# An antibody Fv against an HTH cro/C1-type domain

The target, an HTH cro/C1-type domain-containing protein: MRNRLKELRARDGYNQTQLAKQAGISRQTVSLIERNEFTPSILTAVKISRVFKERVEDVFIIEEEK

The starting Fv: VH: QVQLQESGPGLVKPSETLSLTCTVSGFSISSGFWSWIRQPPGKGLEWIGYINQSGRTYFHSPLKSRVTISVDTSKNQFSLKLSSVTAADTAVYYCAKLRESTDPDLGNRLGFDYWGQGTLVTVSS VL: DIQMTQSPSSLSASVGDRVTITCRASENIYKLLAWYQQKQGKAPKLLLYATSNLADGVPSRFSGSGSGTDYTLTISSLQPEDFATYFCQHNLIIPVTFGQGTKLEIK

The predicted pose of the binder on its target:
């Protein structure tokens, strides 16, 4: 799974702290998710996606297995 | 030099829709973060909402159901519509641009560095 | 929402005085604070952003400091053109909010 957090933060003018506070999660959690060191729960993924006003599947991309 | 100018009716009847336009020069409206802020006479500043670079809008919660912010890129303008107005909506209305930064640690929400001159909108019968 | 409270609501000072205005946030805003000057009948003007960074064209007599919930604006030597109302504003989350203002009158 990959994510568009860094791209969408830049698009919408957030630093990691601002995104974290708006989504109701810690900055450390944002950082870990951005680096693919932590897979968010469904609830966390929805909270982040709503900040960007994007669908969850458009923020967190599940790659097909080959 | 970025310049912003508000335009629209200065008098609006109660229950009607307040409609304002901000004309932007010196910068493309398809980039940046564009906001409406109001100030009731003799009072403080209230952020109404903004539109981001992706066309997404964000609003102050008590106003959310009554506010629309839109962009017309062909005219380099963005607009405010505030429905169902009352006397409490009497204020000077400003359009403003958020300060941009290339530093990813600061973000682009650093404050409003360009403002229009403001336009008084009075809600009265 | 984050509440911004300024102190004092108003003050009078003489040209040349050192003036300090404070702003308190209802929670930690991580130095994401701006200051504005508004002269009567005019739009606000950005003075400082991210606590201590001077906006373009702002004289160096203006400075800012603070962290956490407590922030200050300092004018090191008050000039006649500094007669205005000053507002703080946080930029941590939406909605962004402003302090109620501090009116500075020159004796």

The site centred on a target loop, Gly13 to Asn15, and the helices on either side. VH met Arg11, Asp12, Gly13 and Tyr14 and reached across to Lys53, while VL lay against the helix carrying Thr17, Gln18, Lys21 and Gln22. Numbering runs sequentially along each chain.

Every structure and binding effect described here was computed, not measured. Each trial was made from, and compared with, the best design up to that point, called the working design.

## The VH contacts and the light-chain loops

Trial 1 combined VH F33V and Y58K with VL I93L, and was predicted to impair binding severely. VH Phe33 had rested on target Asp12 and Gly13, and VH Tyr58 had lain against Lys53 while hydrogen bonding to the Val51 backbone. VL Ile93 had touched Lys21 and Gln22. The variant could not be placed reliably on the target. Removing both rings and putting a lysine beside Lys53 could explain this, though no substitution could be blamed individually.

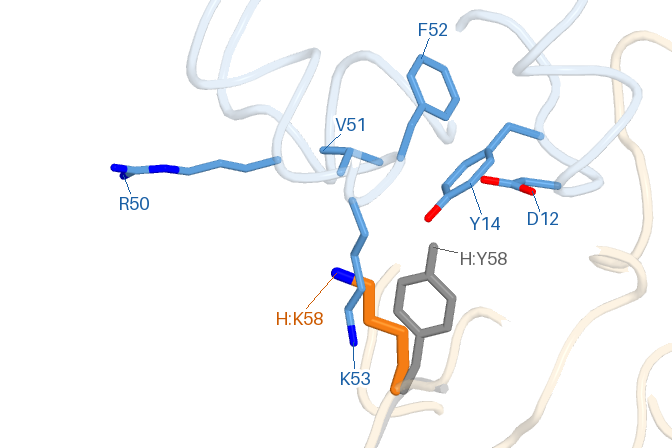
VH Y58K near target Val51, Phe52 and Lys53, with the old side chain gray, the new one orange and target residues blue. In every panel, a dashed line is a polar contact in that particular model; a bond that most other predictions lack is treated as absent in the text.

Trial 2, VH S54E with VL N91L and I93F, was expected to give a much weaker binder. VH Ser54 had sat against target Arg11, and VL Asn91 had hydrogen bonded to Gln18 through its backbone. No dependable binding mode emerged. A glutamate near Arg11 looked reasonable, but any benefit may have been swamped by the altered packing of CDR-L3.

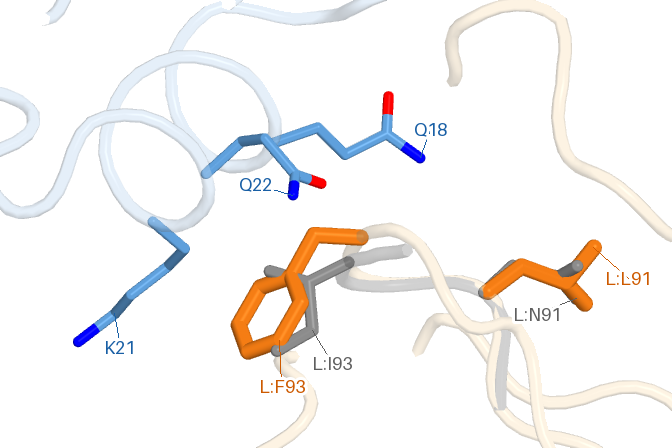
VL I93F and N91L beside target Gln18, Lys21 and Gln22.

In trial 3, VH N52F with VL L32I and L92I was predicted to improve binding. VH Phe52 traded the asparagine's hydrogen bond to target Asp12 for packing against that residue. VL Ile32 kept the contact with Gln18 and added Thr17, while VL Ile92 spread from Lys21 to Thr17 and Gln18 as well. Branching nearer the backbone may have fitted this helix face more closely, although the three effects could not be separated.

Elsewhere, VH Arg56 gained a hydrogen bond to the backbone of target Phe52, and the backbones of VH Leu106 and Arg109 bonded to Asn15 and Gln18, respectively. VH Ser54 lost its packing on Arg11, as did VL Tyr30 on Lys21. This variant became the working design.

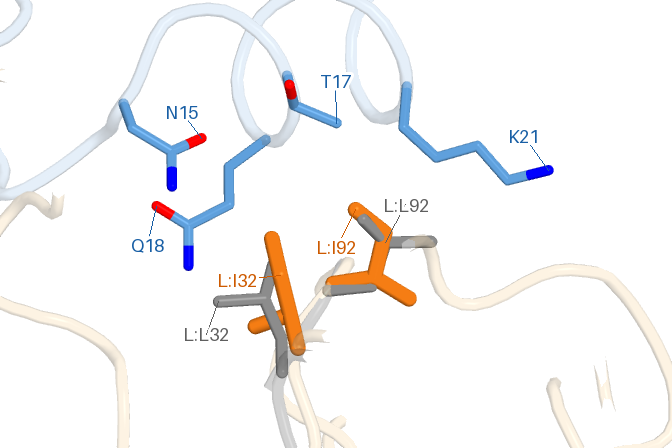
VL L92I and L32I with target Asn15, Thr17, Gln18 and Lys21.

## CDR-H3 and the Thr17 to Gln22 helix

Trial 4 brought together VH G107V and R109K with VL N91I, which were expected to hurt binding badly. VH Arg109 had packed on target Gly13 and Tyr14, hydrogen bonded to Tyr14, and used its backbone to bond with Gly13 and Gln18. VH Gly107 had only grazed the target loop, and VL Asn91 had kept its backbone bond to Gln18. The modelled complex became unreliable. Lysine preserves the charge but lacks arginine's flat guanidinium group, which may have mattered, as may either new branched side chain.

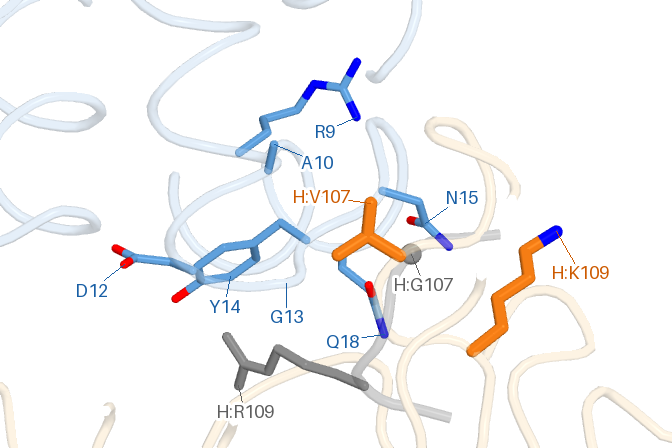
VH R109K and G107V beside target Gly13, Tyr14, Asn15 and Gln18.

VL I93T, alone in trial 5, was predicted to leave binding essentially unchanged. Threonine packed on target Lys21 and Gln22 just as isoleucine had. Both are beta-branched, so shape may have counted for more than hydrophobicity here. The working design kept Ile93.

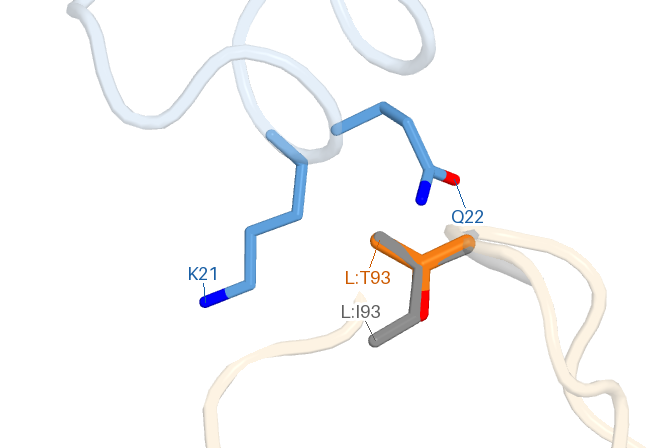
VL I93T next to target Lys21 and Gln22.

With VL Y30D and P95E, trial 6 was expected to yield a stronger binder. VL Asp30 touched target Thr17 as the tyrosine had, and position 95 had no persistent target contact before or after. The differences lay nearby: the VL Asn28 backbone gained a hydrogen bond to Lys21, VL Ile94 gained packing on Tyr14, and VL Ile92 lost Gln18. Extra negative charge may have suited the neighbourhood of Lys21, or the loops may have settled differently, but neither new carboxylate formed a salt bridge with the target. Both substitutions were carried forward.

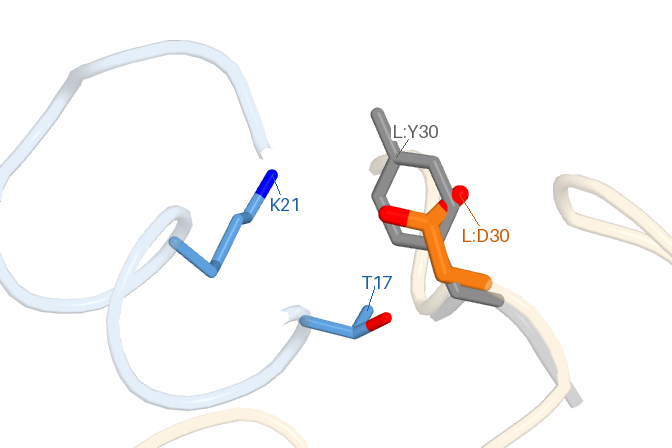
VL Y30D with target Thr17 and Lys21.

Trial 7 paired VH L110V with VL E27R and was predicted to diminish binding sharply. VL Glu27 had formed a salt bridge with target Lys21, whereas VH Leu110 had merely brushed Asn15 and Gln18. No trustworthy complex was obtained. Turning an attraction into a likely repulsion was the most obvious explanation, though the valine could have contributed.

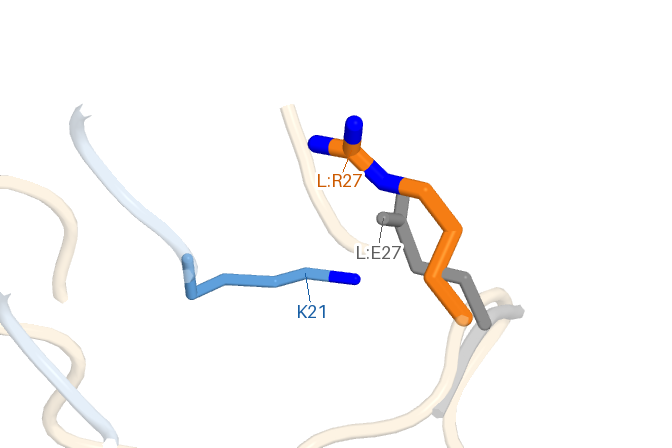
VL E27R beside target Lys21.

Trial 8 made the single substitution VH L98N, and this was expected to help binding. Neither leucine nor asparagine kept a contact with the target, so the contacts did not explain the gain. An indirect effect on CDR-H3, at whose base this residue sits, was possible. Asn98 entered the working design.

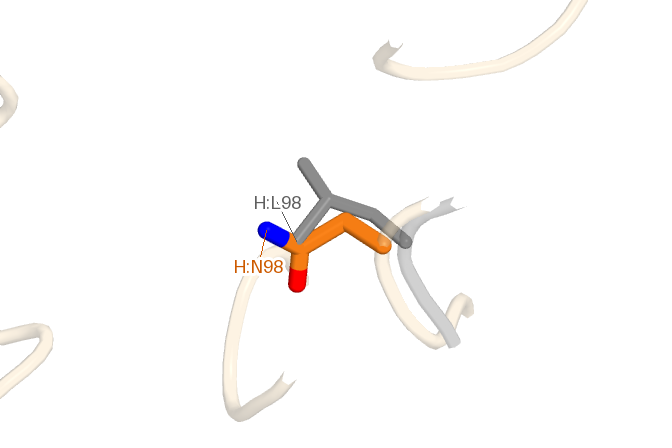
The VH L98N substitution, with no target residue close enough to be drawn.

## CDR-L3, CDR-H1 and CDR-H2

For VL I94Y in trial 9, the prediction was a far weaker binder. VL Ile94 had packed against target Tyr14 and Gln22, with its backbone hydrogen bonded to Gln22. With tyrosine, the Fv found no convincing position. The long, rigid ring probably could not fit where the compact isoleucine had.

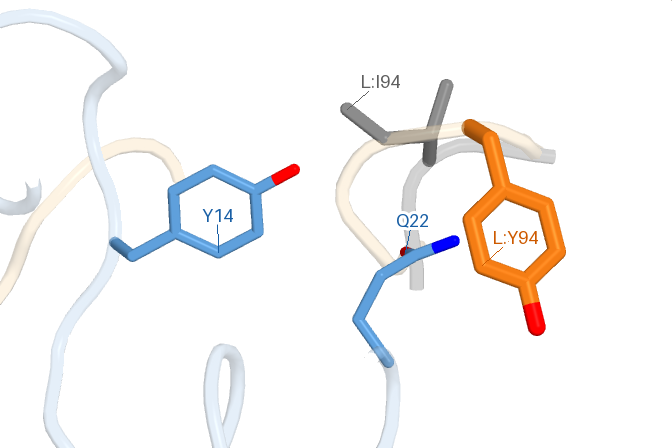
VL I94Y with target Tyr14 and Gln22.

Trial 10 tested VH F33Y, which was predicted to impair binding greatly. VH Phe33 had covered target Arg11, Asp12 and Gly13, and adding just a hydroxyl left the binding mode uncertain. Glycine lets a ring approach the backbone closely, so there may have been no room or bonding partner for the oxygen. Along with the valine in trial 1, this suggested a narrow preference for phenylalanine, though only tyrosine was tested alone.

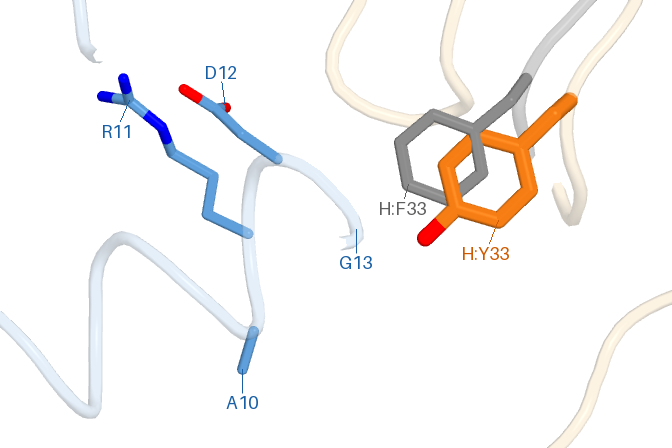
VH F33Y near target Arg11, Asp12 and Gly13.

VH Y58H and VL I92K, together in trial 11, were expected to hurt binding substantially. VH Tyr58 had packed on target Lys53, and VL Ile92 on Thr17 and Lys21. The variant had no well-defined placement. Histidine offers a smaller surface to the Lys53 side chain, and the new lysine would bring positive charge close to Lys21. Either could have been responsible.

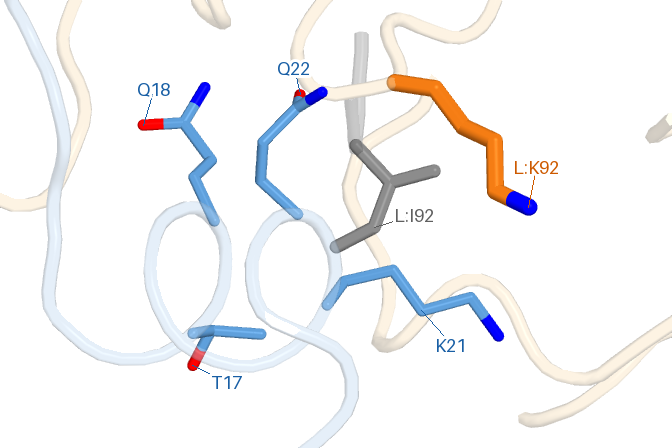
VL I92K with target Thr17, Gln18, Lys21 and Gln22.

In trial 12, VH S54N was predicted to make little difference to binding. The serine no longer had a lasting target contact, and asparagine only just reached Arg11. VH Arg56 regained its hydrogen bond to the target Phe52 backbone, without evident benefit. This peripheral position seemed to accept either small polar residue, and Ser54 stayed.

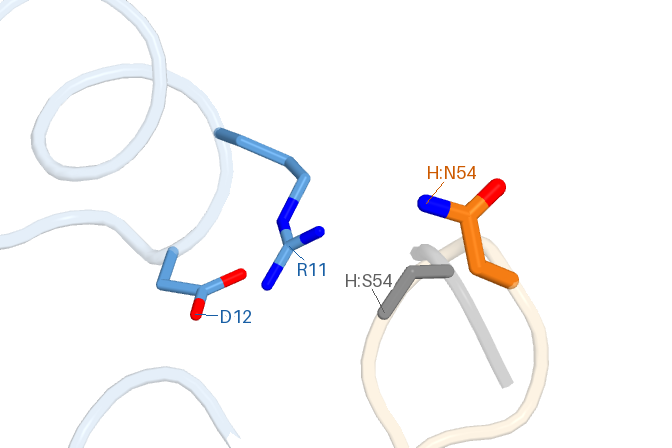
VH S54N near target Arg11 and Asp12.

## The CDR-H3 tip and VL position 92

Trial 13 introduced VH G107L, and binding was predicted to diminish steeply. VH Gly107 had made only glancing contact with target Asn15, yet the leucine variant gave no credible complex. Glycine may have been needed to leave space or to allow a backbone conformation that other residues disfavour.

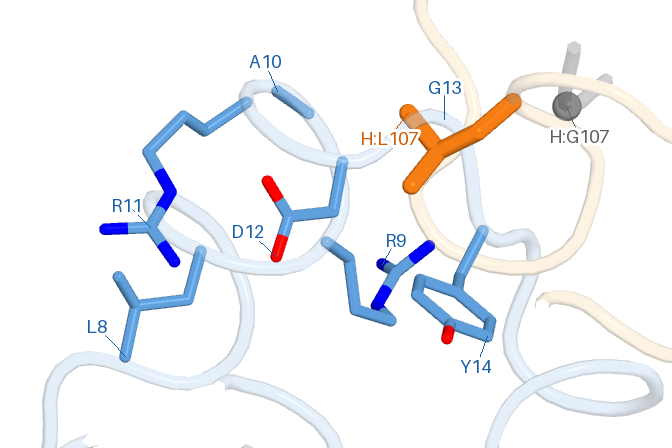
VH G107L beside target Arg9, Ala10, Asp12, Gly13 and Tyr14.

The VH substitutions G107S, N108S and R109E of trial 14 were expected to make a much weaker binder. VH Gly107 and Asn108 had lightly touched target Asn15 and Gly13, respectively, while VH Arg109 had packed on Tyr14 and hydrogen bonded to the Asp12 backbone. The variant's placement was again unreliable. Glutamate cannot donate a side-chain hydrogen bond to a carbonyl and could be repelled by Asp12. However, both trials that changed Arg109 also removed Gly107, so the arginine's own importance remained unresolved.

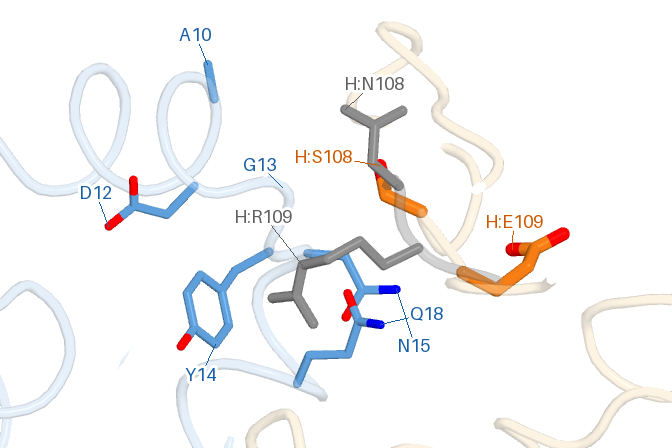
VH R109E and N108S with target Asp12, Gly13, Tyr14 and Asn15.

Trial 15, VL I92Y, was predicted to impair binding heavily. VL Ile92 had nestled against target Thr17 and Lys21, and tyrosine left no clear binding mode. Leucine and isoleucine had both been accommodated here, while the lysine and tyrosine variants fared badly, suggesting room for only a medium-sized aliphatic side chain.

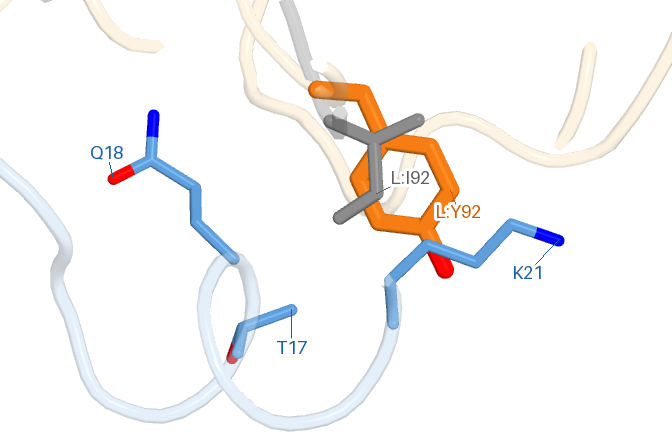
VL I92Y beside target Thr17, Gln18 and Lys21.

## The interface as a whole

The best design overall came from trial 8: VH: QVQLQESGPGLVKPSETLSLTCTVSGFSISSGFWSWIRQPPGKGLEWIGYIFQSGRTYFHSPLKSRVTISVDTSKNQFSLKLSSVTAADTAVYYCAKNRESTDPDLGNRLGFDYWGQGTLVTVSS VL: DIQMTQSPSSLSASVGDRVTITCRASENIDKILAWYQQKQGKAPKLLLYATSNLADGVPSRFSGSGSGTDYTLTISSLQPEDFATYFCQHNIIIEVTFGQGTKLEIK

It carried VH N52F and L98N with VL Y30D, L32I, L92I and P95E. It was expected to be a far stronger binder than the starting Fv, although confidence in its modelled interface was only moderate.

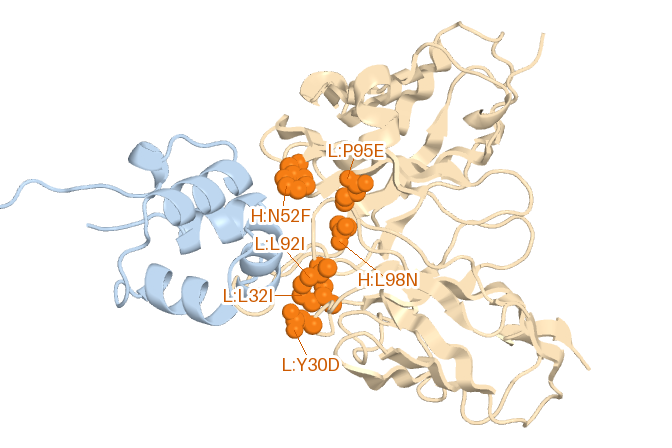
The whole final complex, with the target pale blue, the Fv pale orange and side chains that differ from the start as orange spheres.

Over target Arg11 to Tyr14, the predictions favoured phenylalanine at VH 33 and glycine at VH 107, in a design that also set VH Phe52 on Asp12 and VH Arg109 on Tyr14. Around these, VH Asp105 paired with target Arg9 and VH Tyr58 packed on Lys53. Away from the target, asparagine was preferred to leucine at VH 98.

Along Thr17 to Gln22, they favoured compact aliphatic side chains at VL 92 and 94, accepted isoleucine or threonine at VL 93, and leaned towards an acidic CDR-L1, with Glu27 bridging to Lys21. They argued against tyrosine at VH 33, VL 92 or VL 94, against bulk at VH 107 and, less certainly because those substitutions came in combinations, against new positive charge facing target Lys21 or Lys53.